# Recognizing a strand-and-helix surface on a DUF6759 protein

A shallow surface of mixed chemistry poses a difficult problem: a binder must cover its nonpolar atoms while repaying every polar group for the water it loses. This site, on a DUF6759 domain-containing protein from Chryseobacterium, combined β-strands bearing small polar and hydrophobic side chains with a neighbouring helical region.

Target sequence: MNPAAQTEREYQALIKTYKPETTDVLNSLLNDSSNSPNVSVSVENKSNCNMVLTISGNNYFKKIPIAANKTGSAMVPKNQNYNLSGMLCNSVYQKTKYIAGSFSIKLSN

Starting nanobody (VHH): QVQLVESGGGLVQVGGSLRLSCVVSGSISSYYEIGWYRQAPGKRREMVADIYPYGDTKYAGSVKGRFTISRDNAKKTSYLQMNNVKPEDTGVYYCRLRDEGEYWGQGTQVTVSS

In silico complex, binder last:
């Protein structure tokens, strides 16, 4: 089974139980949360394939299903390194990033 | 249920080599994080090495260059190759898997002797 098909299977399984954090992220961005232990991460899937984004840190691990051409969001503990990874159609995305403040990225292939 | 079984621990001479295995059983996704942690008597459990779901690796500074983590997806097995072992590598080595949950094995003892 090719990587895109494996990812689609995982996406379909995850969406059955996944609870979006979009409201929590929006509230964090609209309110003063400078002393909060968590910050928001938003990732736009600028591809025609569904994806599963993995965010992996010391005390945090989450898989986020992100539909084609949509944005996924989460609140993560700040001030640590994270591995951000996923399959973007047939291309692997992997990046280690120190997250100290809220940010957003667009992923395209 | 996901289960992890470590093997390959034992007694090894300073400067020697040992290979640990962790076999994963149960229903899991194709993209999981798996790694090795260790605990010496009187110390906290510490990370030794991890493989992220898409292949990136991470090592504790104290083992970098001496230990190598790998995985065989077809066999659902992770390996920790321990080379040039030191007395401070003595401890119980645990396999950890993260997917939609966090799972630990029961551990395998590694003892480094002079």
């Amino acid at each position: 089974m090719n990587p895109a098909a494996q990812t689609e299977r995982e996406y379909q399984a995850l969406i059955k139980t996944y609870k979006p954090e979009t409201t929590d992220v929006l509230n964090s961005l609209l309110n003063d949360s400078s002393n909060s232990p968590n910050v928001s991460v938003s990732v736009e899937n600028k591809s025609n394939c569904n994806m599963v984004l993995t965010i992996s840190g010391n005390n945090y691990f989450k898989k986020i299903p992100i539909a084609a051409n949509k944005t996924g969001s989460a609140m993560v503990p700040k001030n640590q390194n994270y591995n951000l990874s996923g399959m973007l159609c047939n291309s692997v995305y992997q990046k280690t990033k120190y997250i100290a403040g809220s940010f957003s990225i667009k992923l395209s292939n | 249920q996901v289960q992890l079984v470590e093997s390959g621990g034992g007694l090894v001479q300073v400067g020697g080599s040992l290979r640990l295995s962790c076999v994963v059983s149960g229903s899991i996704s194709s993209y999981y994080e798996i790694g090795w942690y260790r605990q010496a008597p009187g110390k906290r459990r510490e990370m030794v090495a991890d493989i992220y779901p898409y292949g990136d690796t991470k090592y504790a500074g104290s083992v970098k260059g001496r230990f190598t983590i790998s995985r065989d997806n077809a066999k659902k097995t992770s390996y920790l190759q321990m080379n040039n072992v030191k007395p401070e590598d003595t401890g119980v080595y645990y396999c950890r898997l993260r997917d939609e949950g966090e799972y630990w094995g029961q551990g395998t003892q590694v003892t480094v002797s002079s």

All structures and outcomes here were model predictions, and none came from experiment. Residues are numbered sequentially along each chain, without an antibody numbering scheme. Each step mutated the incumbent, the best design up to that point, and was compared with it.

## The strand face and its charged border

In step 1, swapping in Y54→K/R98→A left a far weaker predicted binder. The binder's Y54, in CDR2, had covered target S85, G86, M87 and V92, while its R98, in CDR3, had hydrogen-bonded to target S56 and the G57 backbone and lain against F61. The variant could not be placed reliably, and either mutation might have been responsible.

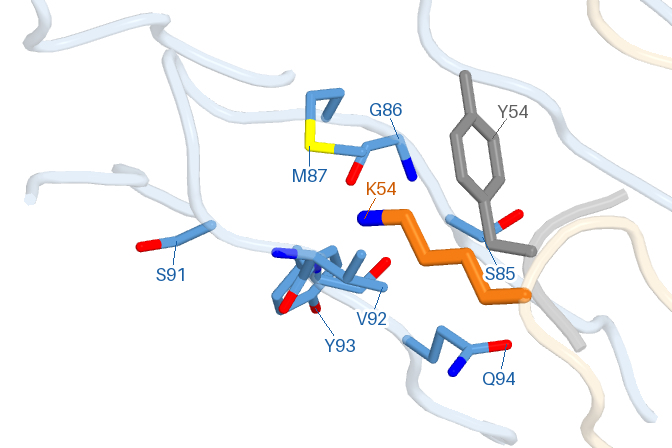
Y54→K overlaid on the earlier pose near target S85, M87 and V92, with the old side chain gray, the new one orange and target residues blue. In every panel, a dashed line is a polar contact in that particular model; the discussion ignores those that don't recur across predictions.

Step 2 examined D99→N, and the result was a large predicted loss. The binder's D99 had formed a salt bridge with target K63, despite the like charge of target E10 nearby. Asparagine kept the shape but dropped the charge, and no dependable pose remained, suggesting that the attraction outweighed the repulsion.

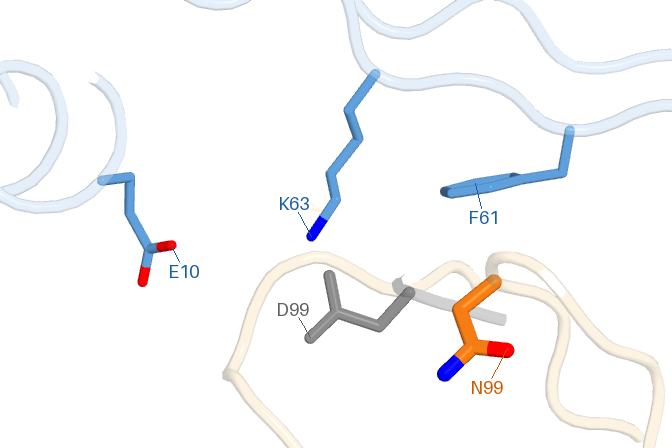
D99→N beside target E10, F61 and K63.

When E33→Q/D56→T went into the binder in step 3, predicted affinity rose. In CDR1, Q33 retained the glutamate's hydrogen bond to target S56 and contact with F61. In CDR2, T56 kept hydrogen bonds to target Q94 but gave up the one to N83, and the binder's R98 gained one to the target's N58 backbone. Neutral groups may have served these uncharged partners at a lower desolvation cost, although neither mutation was isolated. Both were carried forward in the new incumbent.

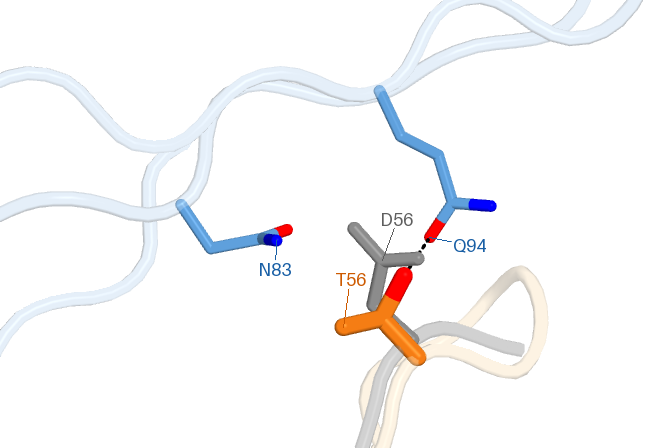
D56→T beside target N83 and Q94.

## The contacts of CDR1 and its neighbouring loops

Introducing Y31→R/Y52→L in step 4 gave a weaker predicted binder. The binder's Y31 had hydrogen-bonded to target Q6 and touched M87; arginine lay against E10 instead, keeping the backbone bond to K63. The binder's Y52 had spanned target S56 and N83, whereas leucine reached only N83. Binder Y54 also lost its hold on target Q94, so the cost could have arisen in either loop.

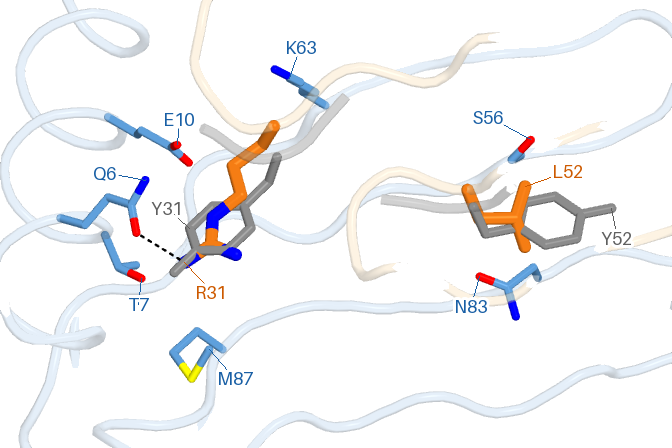
Y31→R/Y52→L among target Q6, E10, S56, K63 and N83.

For Y31→S/G55→S, in step 5, the prediction was parity with the incumbent, which stayed. Serine at binder position 31 exchanged the Q6 and M87 contacts for hydrogen bonds to target E10 and K63. Binder G55 had only grazed target Q94, S55 found no lasting partner, and Y54 again lost Q94. The new polar bonds may have offset the missing ring.

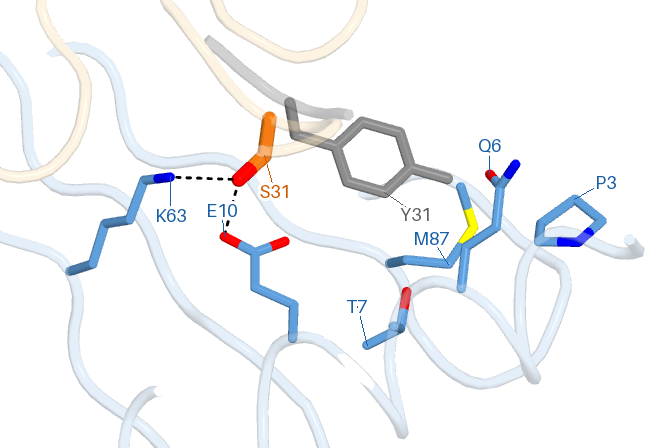
Y31→S near target Q6, E10, K63 and M87.

With R98→L in step 6, predicted affinity fell sharply. The binder's arginine had hydrogen-bonded to the backbone of target G57 and N58 while resting on F61. Leucine could offer a nonpolar surface but no side-chain donors, which probably explained why the variant had no credible placement.

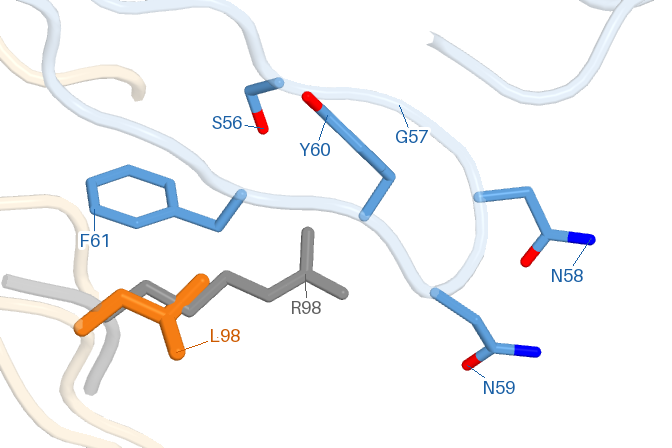
R98→L beside target G57, N58 and F61.

## CDR2 against the strands

Step 7 introduced Y52→L alone and left a weaker predicted binder. As in step 4, leucine kept target N83 but lost S56, and binder Y54 lost its contact and backbone hydrogen bond with target Q94. This mutation was therefore sufficient for a loss, perhaps because the tyrosine also helped to position the loop.

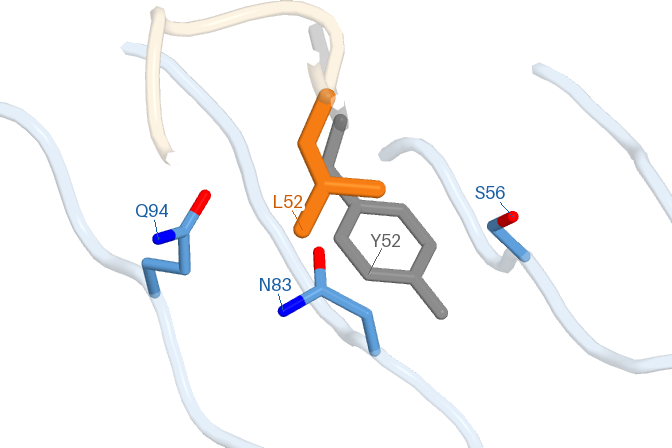
Y52→L near target S56, N83 and Q94.

The Y31→V/Y52→S variant of step 8 showed a large computed loss. It removed the binder's rings from both target Q6 and the S56/N83 patch, and no trustworthy pose emerged. Since position 31 had accepted serine in step 5, suspicion fell more on position 52, without proof.

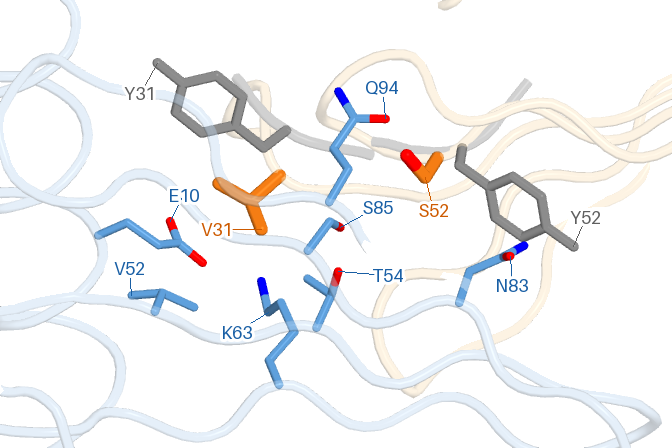
Y31→V/Y52→S near target E10, T54, K63 and N83.

When Y52→D was introduced in step 9, predicted affinity dropped steeply. A short carboxylate replaced the broad ring over target S56 and N83, and the complex could not be modelled with confidence. Lost coverage and an uncompensated charge were both plausible causes.

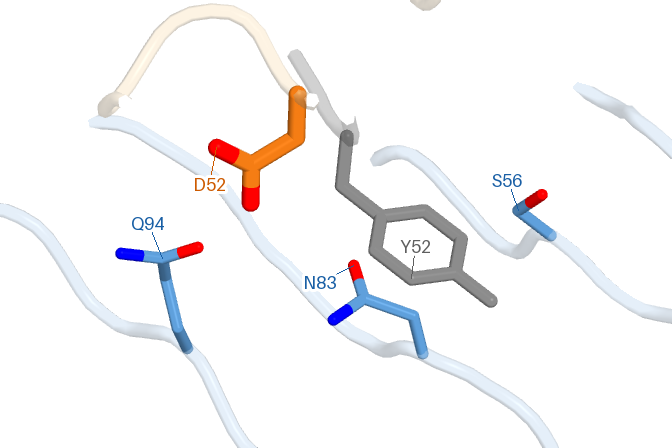
Y52→D overlaid on the earlier pose beside target S56, N83 and Q94.

Swapping in T56→L in step 10 left an about equally good predicted binder, and threonine was retained. Leucine lost the side-chain hydrogen bond to target Q94 but preserved the backbone one. Binder position 56 therefore seemed to contribute chiefly through its main chain.

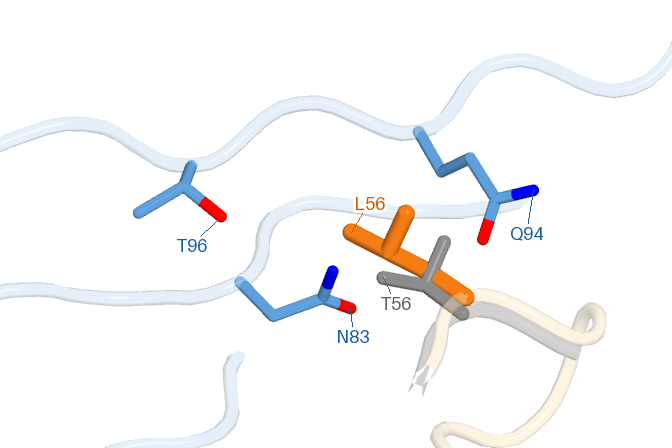
T56→L near target N83, Q94 and T96.

## The aromatic patches and the salt bridge

Step 11 examined Q33→I/D99→F, and the outcome was a large predicted loss. These hydrophobic side chains could supply neither binder Q33's hydrogen bond to target S56 nor binder D99's salt bridge to K63, and the pose became uncertain. Given step 2, losing the aspartate could have sufficed, leaving the effect of isoleucine unknown.

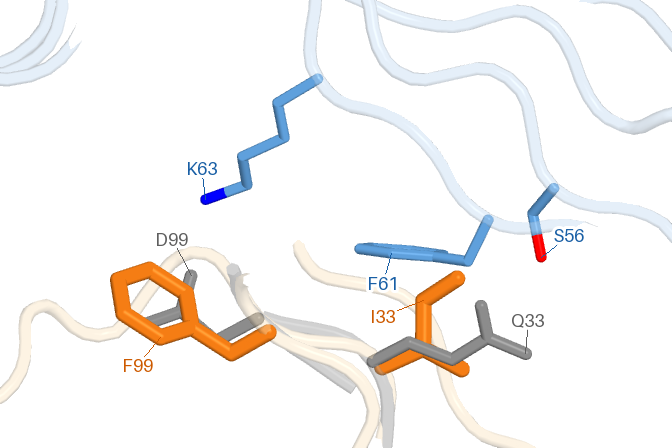
Q33→I/D99→F overlaid on the earlier pose near target S56, F61 and K63.

With Y54→D in step 12, predicted affinity fell a long way. The binder's tyrosine had covered target S85, G86, M87, V92 and Q94, and the variant found no convincing pose. Aspartate was probably too small and too strongly hydrated for this uncharged, partly hydrophobic patch.

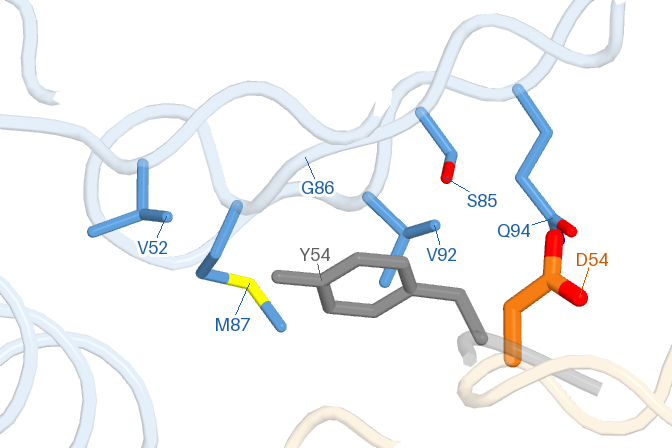
Y54→D overlaid on the earlier pose near target S85, G86, M87, V92 and Q94.

Introducing D99→Y/E100→W in step 13 produced a much weaker predicted binder, again without a reliable pose. Binder E100 had only brushed target L14, a plausible partner for tryptophan, but any benefit could not be separated from the removal of binder D99's salt bridge to target K63.

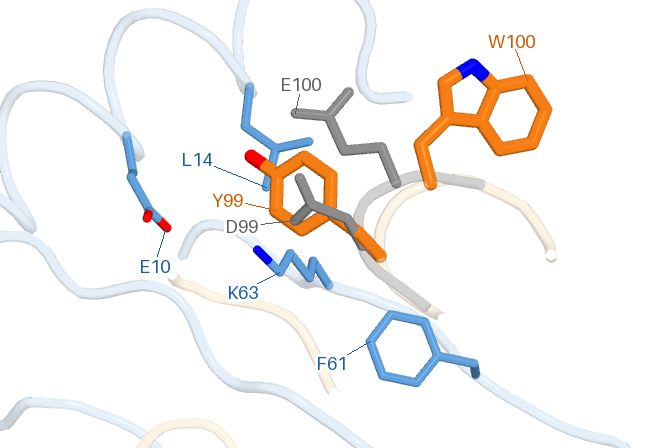
D99→Y/E100→W overlaid on the earlier pose near target E10, L14, F61 and K63.

## The CDR2 turn and its surroundings

For Y52→I, in step 14, the result was a large predicted loss. Isoleucine left target S56 and N83 and merely skimmed S85 and Q94. Binder Y31 lost its Q6 hydrogen bond and M87 contact, and binder Y54 its backbone bond to Q94. The β-branched side chain apparently unsettled contacts well beyond its own.

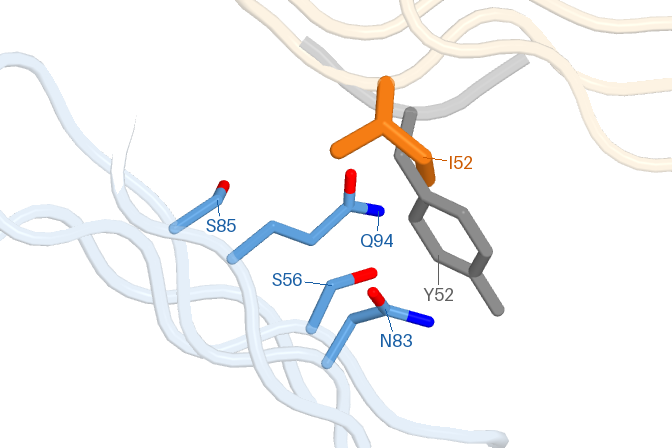
Y52→I near target S56, N83, S85 and Q94.

When Y52→L/Y54→S went in at step 15, predicted affinity declined. The binder adopted a different pose, with L52 against target V92 and S54 only just reaching Q94. With both CDR2 rings gone, the original seating was evidently no longer preferred, and the shift made the individual effects hard to read.

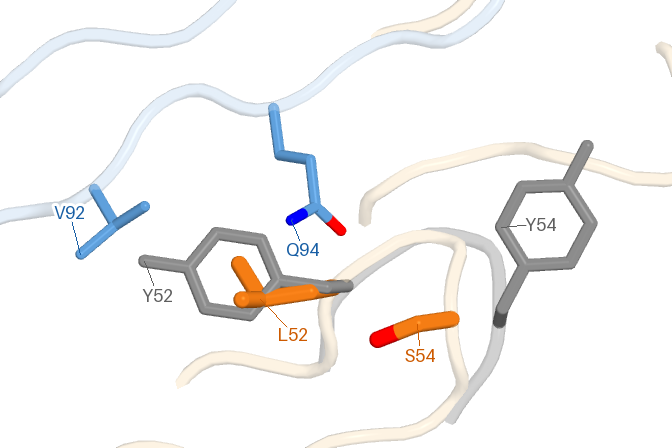
Y52→L/Y54→S near target V92 and Q94, with the old binder overlaid on the new pose.

Swapping in Y54→K/R98→K in step 16 left a far weaker predicted binder with no well-defined pose. Binder position 98 kept its charge but lost the flat guanidinium suited to target G57, N58 and F61, while position 54 lost its ring over M87 and V92. Because Y54→K accompanied it, lysine at 98 could not be judged alone.

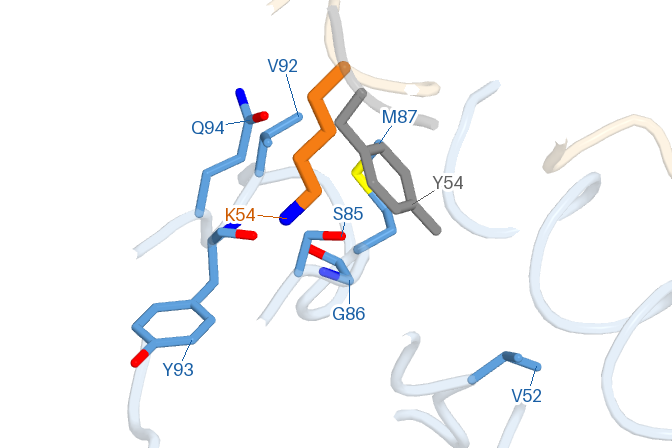
Y54→K overlaid on the earlier pose near target S85, M87, V92 and Q94.

Step 17 examined G55→L, and the result was a predicted loss. Like glycine, leucine hardly reached target Q94. Elsewhere, binder P53 gained contact with target F61 and binder Y31 lost M87. These small shifts did not clearly explain the outcome, though a bulky residue may have suited the turn poorly.

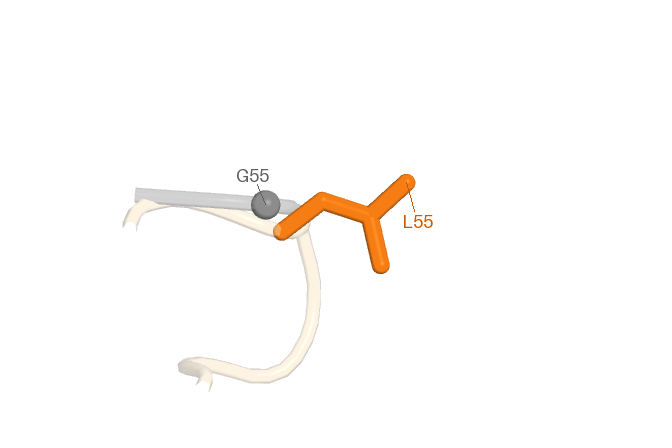
G55→L, with no target residue close enough to be drawn.

With Y52→H in step 18, predicted affinity fell markedly. Histidine kept target N83 but lost S56; binder P53 gained target F61, while binder R98 lost its bond to the N58 backbone. Aromaticity alone seemed insufficient, pointing to tyrosine's size and reach, although the contacts did not explain why histidine fared worse than leucine.

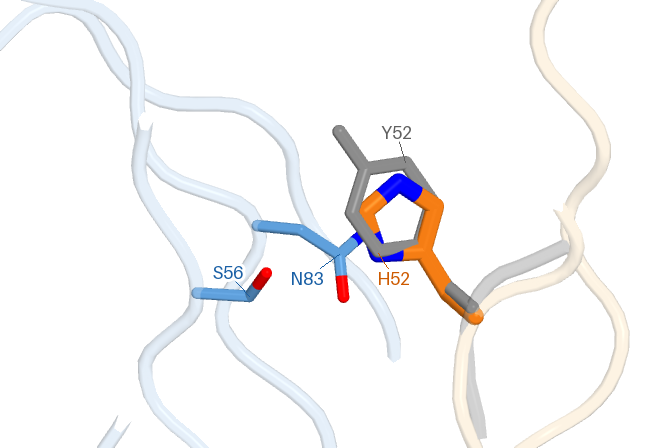
Y52→H beside target S56 and N83.

## CDR1 at the helix

Introducing S29→H in step 19 left a stronger predicted binder, which became the incumbent. The binder's serine had hydrogen-bonded to target E10 and K63 and lain against E10. Histidine kept only the packing with E10, and binder Q33 lost contact with target F61. The contacts did not account for the gain, though the imidazole may have covered the glutamate more favorably.

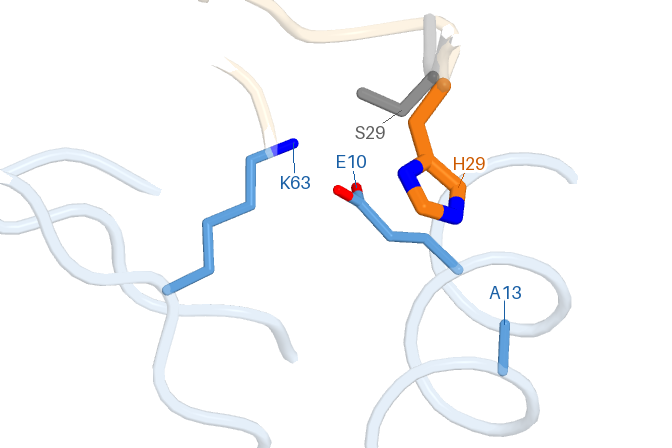
S29→H near target E10, A13 and K63.

## What the surface wanted

The best design overall carried S29→H/E33→Q/D56→T. It was predicted to bind far better than the starting nanobody, and its interface was modelled with confidence.

Final sequence: QVQLVESGGGLVQVGGSLRLSCVVSGSIHSYYQIGWYRQAPGKRREMVADIYPYGTTKYAGSVKGRFTISRDNAKKTSYLQMNNVKPEDTGVYYCRLRDEGEYWGQGTQVTVSS

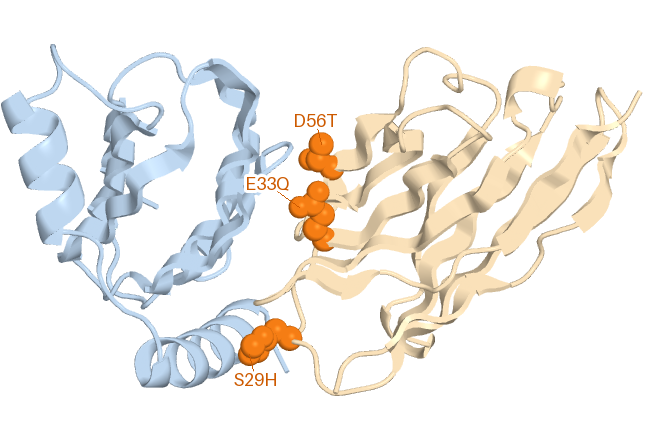
The final complex, with the target pale blue, the binder pale orange and the side chains that differ from the start as orange spheres.

The predictions favored an interface carried by four binder residues. Y52 spanned target S56 and N83, and no replacement tried matched it. Y54 laid a broad ring over target S85, G86, M87 and V92. R98 donated hydrogen bonds to the target's G57 and N58 backbone while lying against F61, and D99 supplied a negative charge for target K63.

Around this core, the predictions favored histidine at binder position 29, facing target E10, and the neutral pair Q33 and T56, facing target S56 and Q94. Position 56 also accepted leucine, and position 31 accepted serine alongside G55→S. The changes to avoid were smaller or aliphatic side chains at 52, aspartate at 54, leucine at 55 or 98, and loss of the charge at 99.